# Reading an Acidic Helical Surface: A Minibinder Against GrpE

A lone tryptophan stood among acidic side chains on the surface targeted here, offering a broad aromatic face in a neighborhood rich in negative charge. The target was the nucleotide exchange factor GrpE from Chlamydiota, possibly a single domain of it. GrpE helps Hsp70 chaperones release bound nucleotide. The binder was a 72-residue minibinder.

Target sequence: MAAPSPKEDNSKETLNNQLSKLESEVRWCTQHPNDVSDIEMQQLKESVDELNNRCKTFGGQFYKDFQNFRKDFDYMADHPNEIKTGDFQKFEDMIQQLLRDLK

Starting binder: SDNRLLTWTEARRLAVAHAREAARRYGIDPLAVYRFLFDEFFFADDDGDGDLTARELRRLYESYVEAARRAA

Predicted starting complex, target first:
């Protein structure tokens, strides 16, 4: 980390780091489902939006798979009264699959 | 008690409370406040342990609010 060269080779590493951070944020919600405020949900939405910009640049099937995740996530975030305990685990699982797909 | 390290749960709840205070008292966007506090304190390991006390979190909040009000 301390010796970055040109960022051409870092795009996959940067995406992996951002997805891992999102996974940690969602895992916390899975473990504390009654403690997720509206402000925290908005933070998650912004994290997903920032990730979408990087996933779009990365492109390919990965971007299509991320778009499927984002569509379901945005629906949950836009309907907070419909959120169930298992919803966060579902999204945690989807993020883990996206991370595996990055290799 | 007030000088002990907060857990992530405690720090997140306190940061939300501060964000709501900023919106009520100063009209500052609560998401901006929460995101600032989160970015300052939650980039560590994902096992949920925080590195800050309630006093330190409050001081960072107050610094942010002061800067935001001066910029307005």
């Amino acid at each position: 980390m301390a010796a970055p060269s040109p960022k051409e080779d870092n795009s996959k590493e940067t995406l992996n780091n951002q997805l891992s951070k999102l996974e940690s944020e969602v895992r916390w919600c899975t473990q504390h489902p009654n403690d997720v405020s509206d402000i925290e949900m908005q933070q998650l939405k912004e994290s997903v939006d920032e990730l979408n910009n990087r996933c779009k640049t990365f492109g390919g099937q990965f971007y299509k798979d991320f778009q499927n995740f984002r569509k379901d996530f945005d629906y949950m975030a836009d309907h907070p009264n419909e959120i169930k305990t298992g919803d966060f685990q579902k999204f945690e699982d989807m993020i883990q699959q996206l991370l595996r797909d990055l290799k | 008690s007030d000088n002990r390290l907060l857990t992530w749960t405690e720090a997140r709840r306190l940061a939300v409370a501060h964000a709501r205070e900023a919106a009520r008292r100063y009209g500052i966007d609560p998401l901006a406040v929460y995101r600032f506090l989160f970015d300052e304190f939650f980039f560590a390991d994902d096992d949920g342990d925080g590195d800050l006390t309630a006093r330190e979190l409050r001081r960072l909040y107050e610094s942010y609010v002061e800067a935001a009000r001066r910029a307005a």

All structures and binding effects described here were computed from models, and none has been tested by experiment.

The tryptophan was the target's Trp28. Around it lay the acids Glu25, Asp35, Asp38, Glu40, Glu46 and Glu50, with Ile39 as a greasy spot and Lys21 as a rare positive charge. In the starting model, the binder's helix 1 set Trp8, Thr9 and Arg12 against Trp28, while its helix 2 covered Ile39, Gln42 and Gln43. Each variant below carried two edits and was compared with the incumbent, the best design so far.

## 1. Positions 13 and 30

This variant placed histidine in place of Arg13 (helix 1) and leucine in place of Pro30 (start of helix 2). It was predicted to bind far more weakly, and the incumbent stayed. Arg13 had formed a salt bridge with the target's Asp35, and Pro30 had only grazed Ile39. The model found no dependable placement for the variant, so its new contacts could not be read. Histidine is mostly uncharged at neutral pH, so a weakened attraction to Asp35 may have contributed.

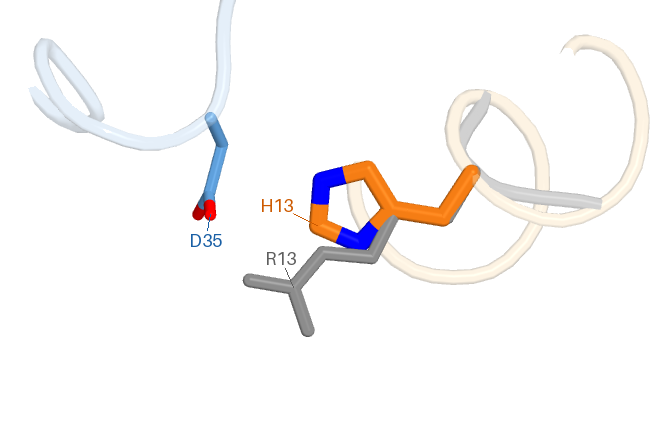
Histidine in place of Arg13, laid onto the earlier design's pose near the target's Asp35 (old side chain gray, new one orange, target residues blue). The close-ups each come from a single predicted structure, whose polar contacts are dashed; the discussion ignores those that don't recur across predictions.

## 2. Positions 9 and 19

Here aspartate stood in place of Thr9 and lysine in place of Ala19, both in helix 1. Predicted affinity fell sharply, and neither edit was kept. Thr9 had rested on the target's Trp28, and Ala19 had lightly touched Ile39. The variant's pose was again too uncertain to interpret. A new negative charge at position 9 probably suited this acidic surface poorly, though the lysine's share could not be separated.

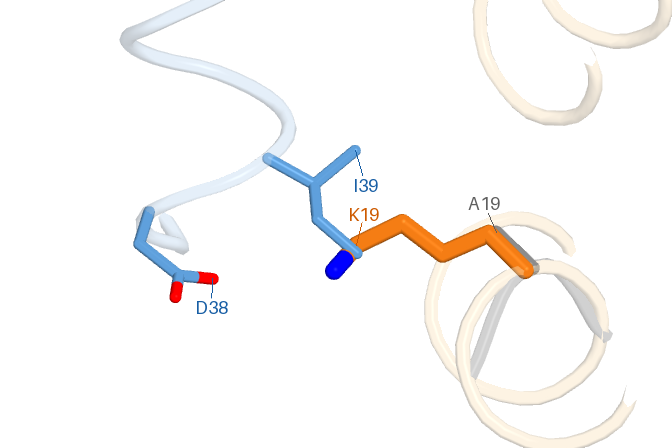
Lysine in place of Ala19, laid onto the earlier design's pose beside the target's Asp38 and Ile39.

## 3. Positions 31 and 34

Two helix 2 edits came next: valine in place of Leu31 and phenylalanine in place of Tyr34. The modelled interface improved, and both became part of the incumbent. Val31 kept Leu31's contacts with the target's Gln42 and Gln43 but gave up Glu46. Phe34 held the same three neighbors as the tyrosine: Ile39, Glu40 and Gln43. Tyrosine's hydroxyl had no recorded polar partner, so losing it may have cost little.

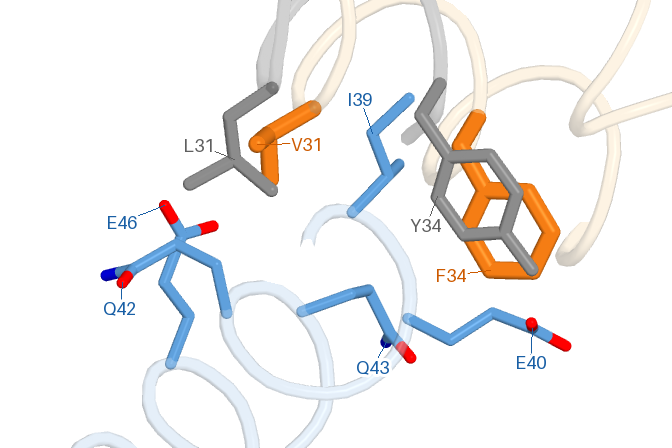
Valine in place of Leu31 and phenylalanine in place of Tyr34, with the target's Ile39, Glu40, Gln42, Gln43 and Glu46.

## 4. Positions 35 and 42

Helix 2 then received tyrosine in place of Arg35 and isoleucine in place of Phe42. By the computed score the variant was far inferior, and the incumbent stood. Arg35 had bridged to the target's Glu46 and Glu50 while lying against Gln43; Phe42 had touched Lys21 and Ser24. No reliable pose emerged. Tyrosine carries no positive charge to answer two glutamates, a plausible part of the loss.

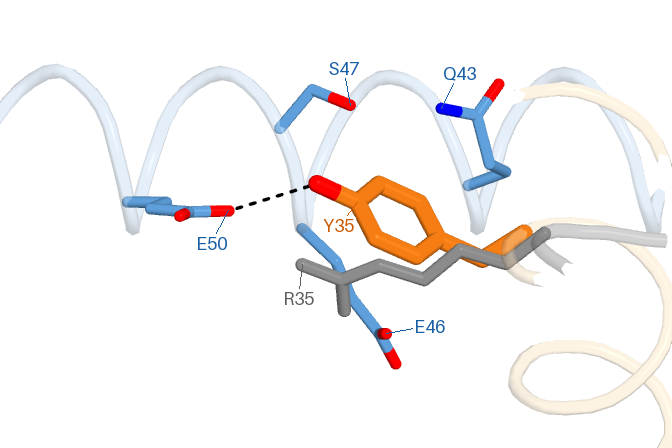
Tyrosine in place of Arg35, with the target's Gln43, Glu46, Ser47 and Glu50.

## 5. Positions 8 and 19

In helix 1, phenylalanine went in place of Trp8 and tryptophan in place of Ala19. The variant was predicted to bind much more weakly and was set aside. Trp8 had lain against the target's Ser24 and Trp28, whereas Ala19 had only brushed Ile39. The new arrangement could not be modelled with confidence. Tryptophan is far larger than alanine, so crowding at position 19 was possible, but the pair left the cause open.

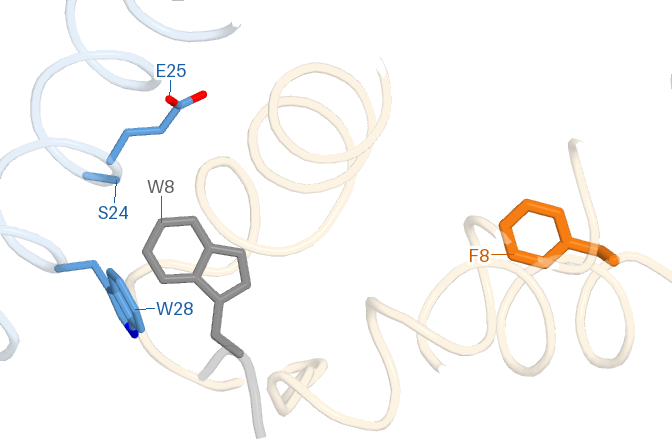
Phenylalanine in place of Trp8, laid onto the earlier design's pose near the target's Ser24, Glu25 and Trp28.

## 6. Positions 12 and 42

Tyrosine in place of Arg12 (helix 1) was combined with leucine in place of Phe42 (helix 2). Predicted affinity dropped heavily, leaving the incumbent unchanged. Arg12 had done two jobs, lying on the target's Trp28 and pairing with Glu40. Phe42 had contacted Lys21 and Ser24. The variant gave no trustworthy contacts. Tyrosine could still offer an aromatic ring to Trp28, but not a positive charge to Glu40.

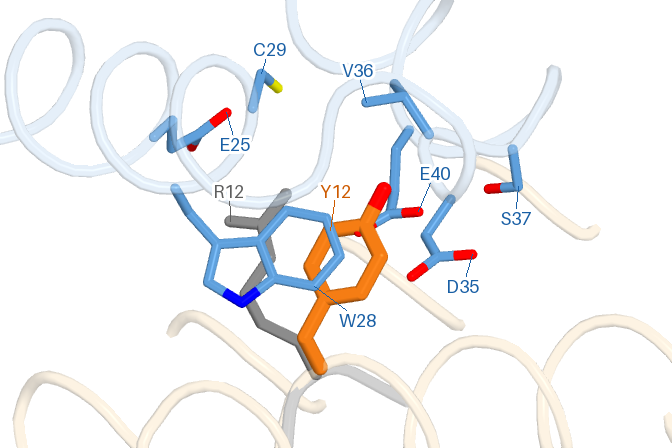
Tyrosine in place of Arg12, laid onto the earlier design's pose, with the target's Trp28 and Glu40 among the surrounding residues.

## 7. Positions 12 and 30

This variant carried lysine in place of Arg12 and lysine in place of Pro30. It was inferior by the computed score, though less drastically than the variants before it that had failed. Lys12 retained both the contact with the target's Trp28 and the salt bridge with Glu40, and Lys30 still met Ile39. Elsewhere, Val16 lost its contact with Glu40. These small changes did not clearly explain the decline. The incumbent remained.

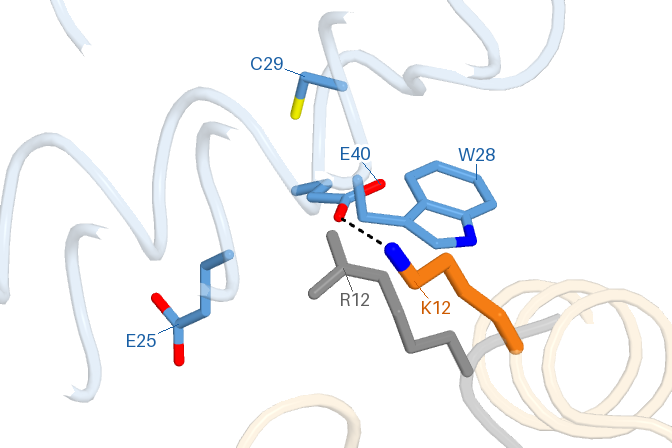
Lysine in place of Arg12, with the target's Glu25, Trp28, Cys29 and Glu40.

## 8. Positions 20 and 43

Glutamine in place of Arg20 (helix 1) was paired with lysine in place of Phe43 (helix 2). The modelled interface deteriorated badly, and neither edit went forward. Arg20 had bridged to the target's Asp38 and rested on Ile39; Gln20 merely grazed Ile39. Position 43 had no lasting target contact before or after. Phe38 also lost Lys21, and Phe42 lost Ser24. Neutral glutamine cannot replace a charge pairing, which fits the result.

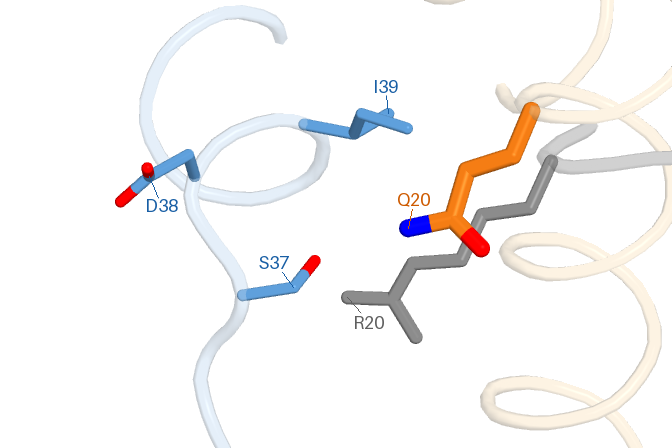
Glutamine in place of Arg20, with the target's Ser37, Asp38 and Ile39.

## 9. Positions 12 and 35

Tyrosine in place of Arg12 returned, now with isoleucine in place of Arg35. The variant was predicted to bind far more weakly, so the incumbent held. The arginines had paired with the target's Glu40 and with Glu46 and Glu50, respectively. Their replacements had no well-defined pose. Removing two positive charges from an acidic surface offers a simple, if unproven, explanation.

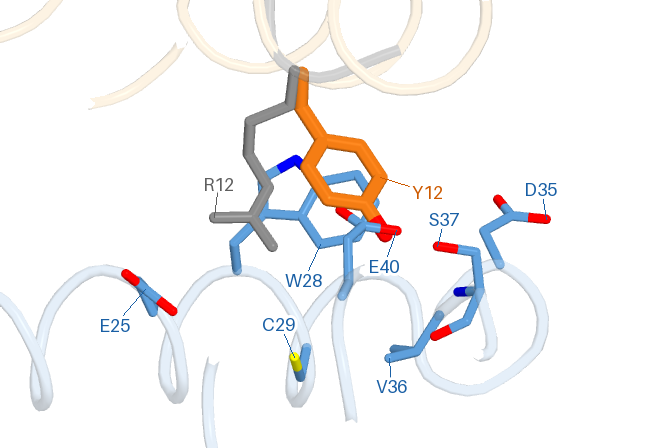
Tyrosine in place of Arg12, laid onto the incumbent's pose, with the target's Trp28, Asp35 and Glu40 among those drawn.

## 10. Positions 8 and 38

Glutamine in place of Trp8 was joined by leucine in place of Phe38. The variant was superior by the computed score, and both edits entered the incumbent. Gln8 kept the target's Trp28 but not Ser24. Leu38 lightly touched Glu25 and Gln43, where phenylalanine had met Lys21 and Glu25. Val16 lost Glu40 and Phe42 lost Ser24. With contacts mostly shrinking, the contact pattern did not explain the gain.

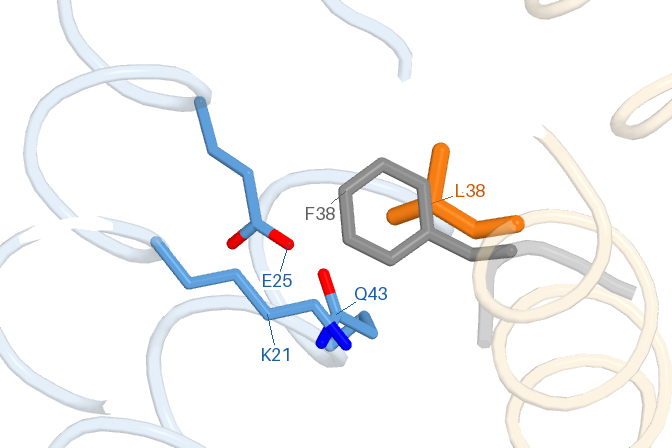
Leucine in place of Phe38, with the target's Lys21, Glu25 and Gln43.

## 11. Positions 16 and 39

Alanine went in place of Val16 (helix 1) and serine in place of Asp39 (helix 2). Predicted affinity fell, and the incumbent was retained. Val16 had sat against the target's Ser37; Ala16 only skimmed Ser37 and Ile39. Asp39 had bridged to Lys21, while Ser39 made no steady contact. Val31 did regain Glu46. Lost bulk and a lost charge pair both fit the decline, but their shares were unresolved.

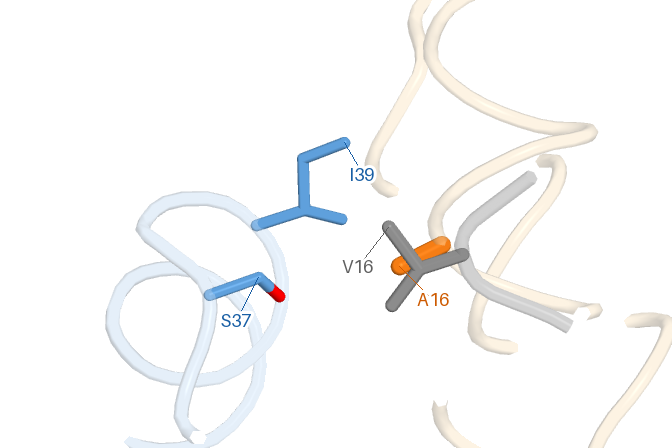
Alanine in place of Val16, with the target's Ser37 and Ile39.

## 12. Positions 12 and 34

Isoleucine in place of Arg12 accompanied leucine in place of Phe34. The variant proved far inferior in the predictions, and the incumbent survived. Arg12 had still been lying on the target's Trp28 and pairing with Glu40, while Phe34 covered Ile39, Glu40 and Gln43. No secure pose replaced them. Isoleucine could supply greasy surface but no charge, a likely handicap beside Glu40.

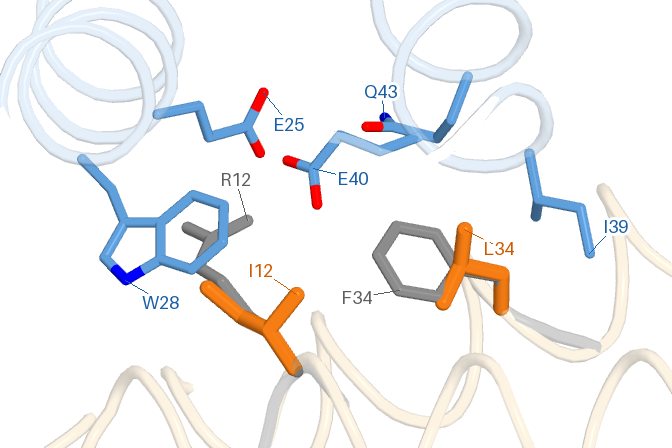
Isoleucine in place of Arg12 and leucine in place of Phe34, laid onto the incumbent's pose, with the target's Glu25, Trp28, Ile39, Glu40 and Gln43.

## 13. Positions 12 and 20

Helix 1 took tyrosine in place of Arg12 and valine in place of Arg20. The modelled interface worsened greatly, and the edits were dropped. The original arginines had paired with the target's Glu40 and Asp38; Arg20 had also touched Ile39. The replacement contacts were too uncertain to read. As in variant 9, two positive charges had disappeared together, consistent with the loss.

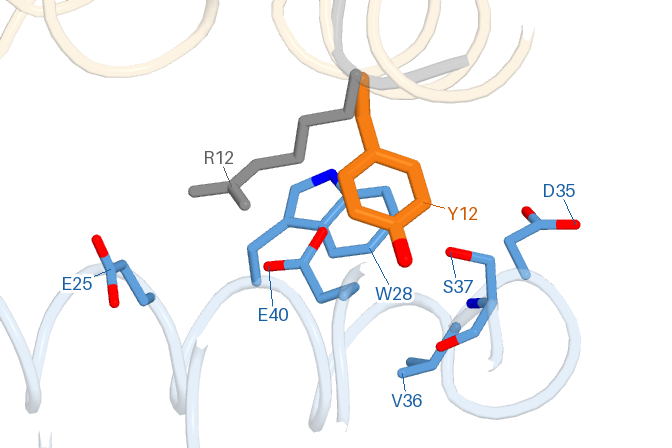
Tyrosine in place of Arg12, laid onto the incumbent's pose, with the target's Trp28, Asp35 and Glu40 among those drawn.

## 14. Positions 9 and 12

Serine in place of Thr9 was tried alongside tyrosine in place of Arg12. Predicted affinity again fell steeply, and the incumbent did not change. Thr9 had hydrogen-bonded to the target's Trp28 and His32 and rested on Trp28. Arg12 had kept its two roles. The variant's pose was unsettled. Serine preserves a hydroxyl, so the missing charge at position 12 seemed the likelier problem, though this was not isolated.

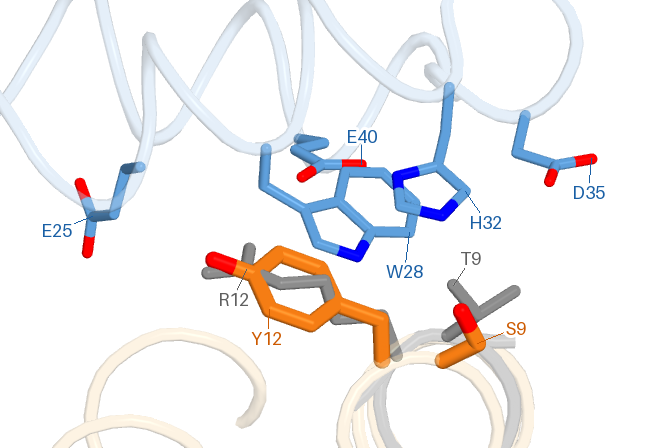
Serine in place of Thr9 and tyrosine in place of Arg12, with the target's Glu25, Trp28, His32, Asp35 and Glu40.

## 15. Positions 20 and 34

This variant had lysine in place of Arg20 and methionine in place of Phe34. It was predicted to bind far more weakly and was not adopted. Lys20 still touched the target's Ile39 but lost the salt bridge with Asp38. Met34 kept Ile39, Glu40 and Gln43, and Val31 gained Glu46. The missing salt bridge was the clearest defect, although methionine's lack of an aromatic ring may also have mattered.

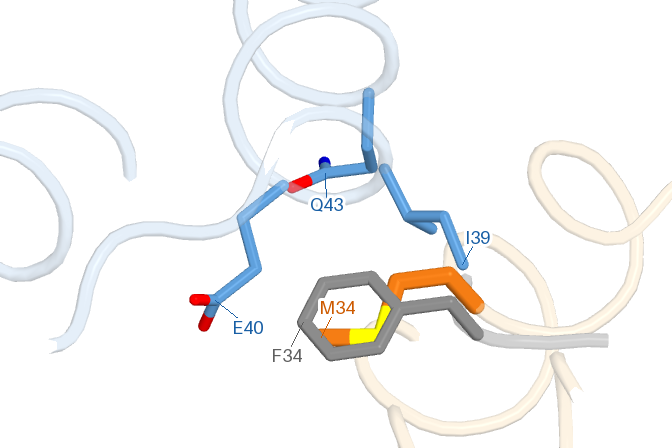
Methionine in place of Phe34, with the target's Ile39, Glu40 and Gln43.

## 16. Positions 15 and 42

Isoleucine in place of Ala15 (helix 1) came with leucine in place of Phe42 (helix 2). The computed score improved, and both edits joined the incumbent. Position 15 had no steady target contact before or after; Leu42 just reached the target's Glu25, where Phe42 had held nothing steadily. Val31 gained Glu46, but the binder's Asp29 now sat near that same negative charge, and Thr9 lost Trp28. These mixed changes left the improvement unexplained.

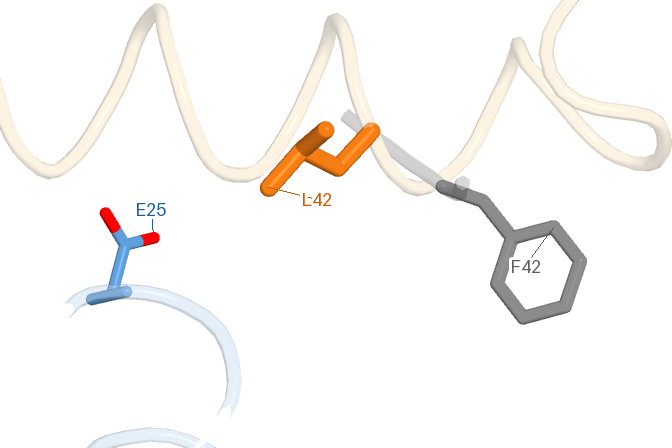
Leucine in place of Phe42, with the target's Glu25.

## 17. Positions 13 and 34

Leucine replaced two residues: it stood in place of Arg13 and in place of Phe34. The variant was predicted to bind far more weakly, and the incumbent stayed. Leu13 lost the salt bridge with the target's Asp35 and found no steady substitute. Leu34 kept Ile39, Glu40 and Gln43. Thr9 gained a hydrogen bond to His32, while Val31 lost Glu46. The lost charge pair at position 13 was the plainest explanation.

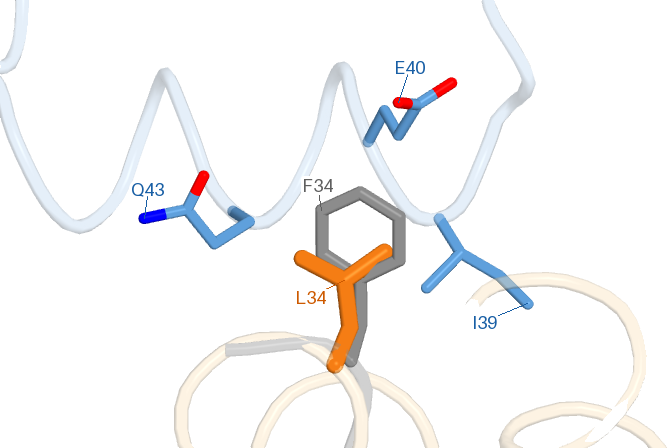
Leucine in place of Phe34, with the target's Ile39, Glu40 and Gln43.

## The final design

The best design was the incumbent from variant 16, predicted to bind far more tightly than the start. It carried Gln8, Ile15, Val31, Phe34, Leu38 and Leu42.

Final binder: SDNRLLTQTEARRLIVAHAREAARRYGIDPVAVFRFLLDEFLFADDDGDGDLTARELRRLYESYVEAARRAA

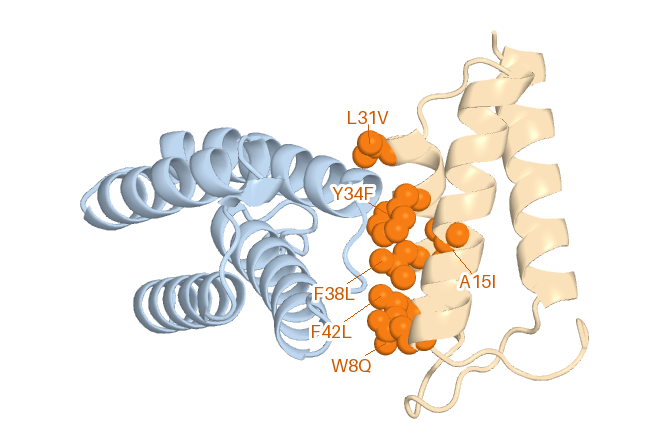
The whole final complex, with the target pale blue, the binder pale orange and the side chains that differ from the start as orange spheres.

## What this target wanted from a binder

The predictions favored arginine at positions 12, 13, 20 and 35, facing the target's acids: Glu25 and Glu40, Asp35, Asp38, and Glu46 with Glu50. Every variant that replaced one of them lost ground. Even lysine fell short at 12 and 20, though always beside a second edit.

Between these charges, the predictions favored compact, greasy side chains: Val16 by Ser37, Val31 by Gln42 and Gln43, and Phe34 over Ile39. Leucine and methionine at 34 appeared only in losing pairs, so the need for an aromatic ring there remained probable rather than shown. Asp39 suited Lys21, the exception to the positive-charge rule.

Trp28 did not demand a tryptophan opposite it, since Gln8 belonged to a winning pair. The gains that included Ile15, Leu38 and Leu42 were likewise shared and not explained by contacts.

The predictions advised against neutral replacements for the four arginines and gave reason for caution about added negative charge near the acids, larger side chains at position 19, and changes to Pro30. The last three rested on paired edits, so they were warnings, not rules.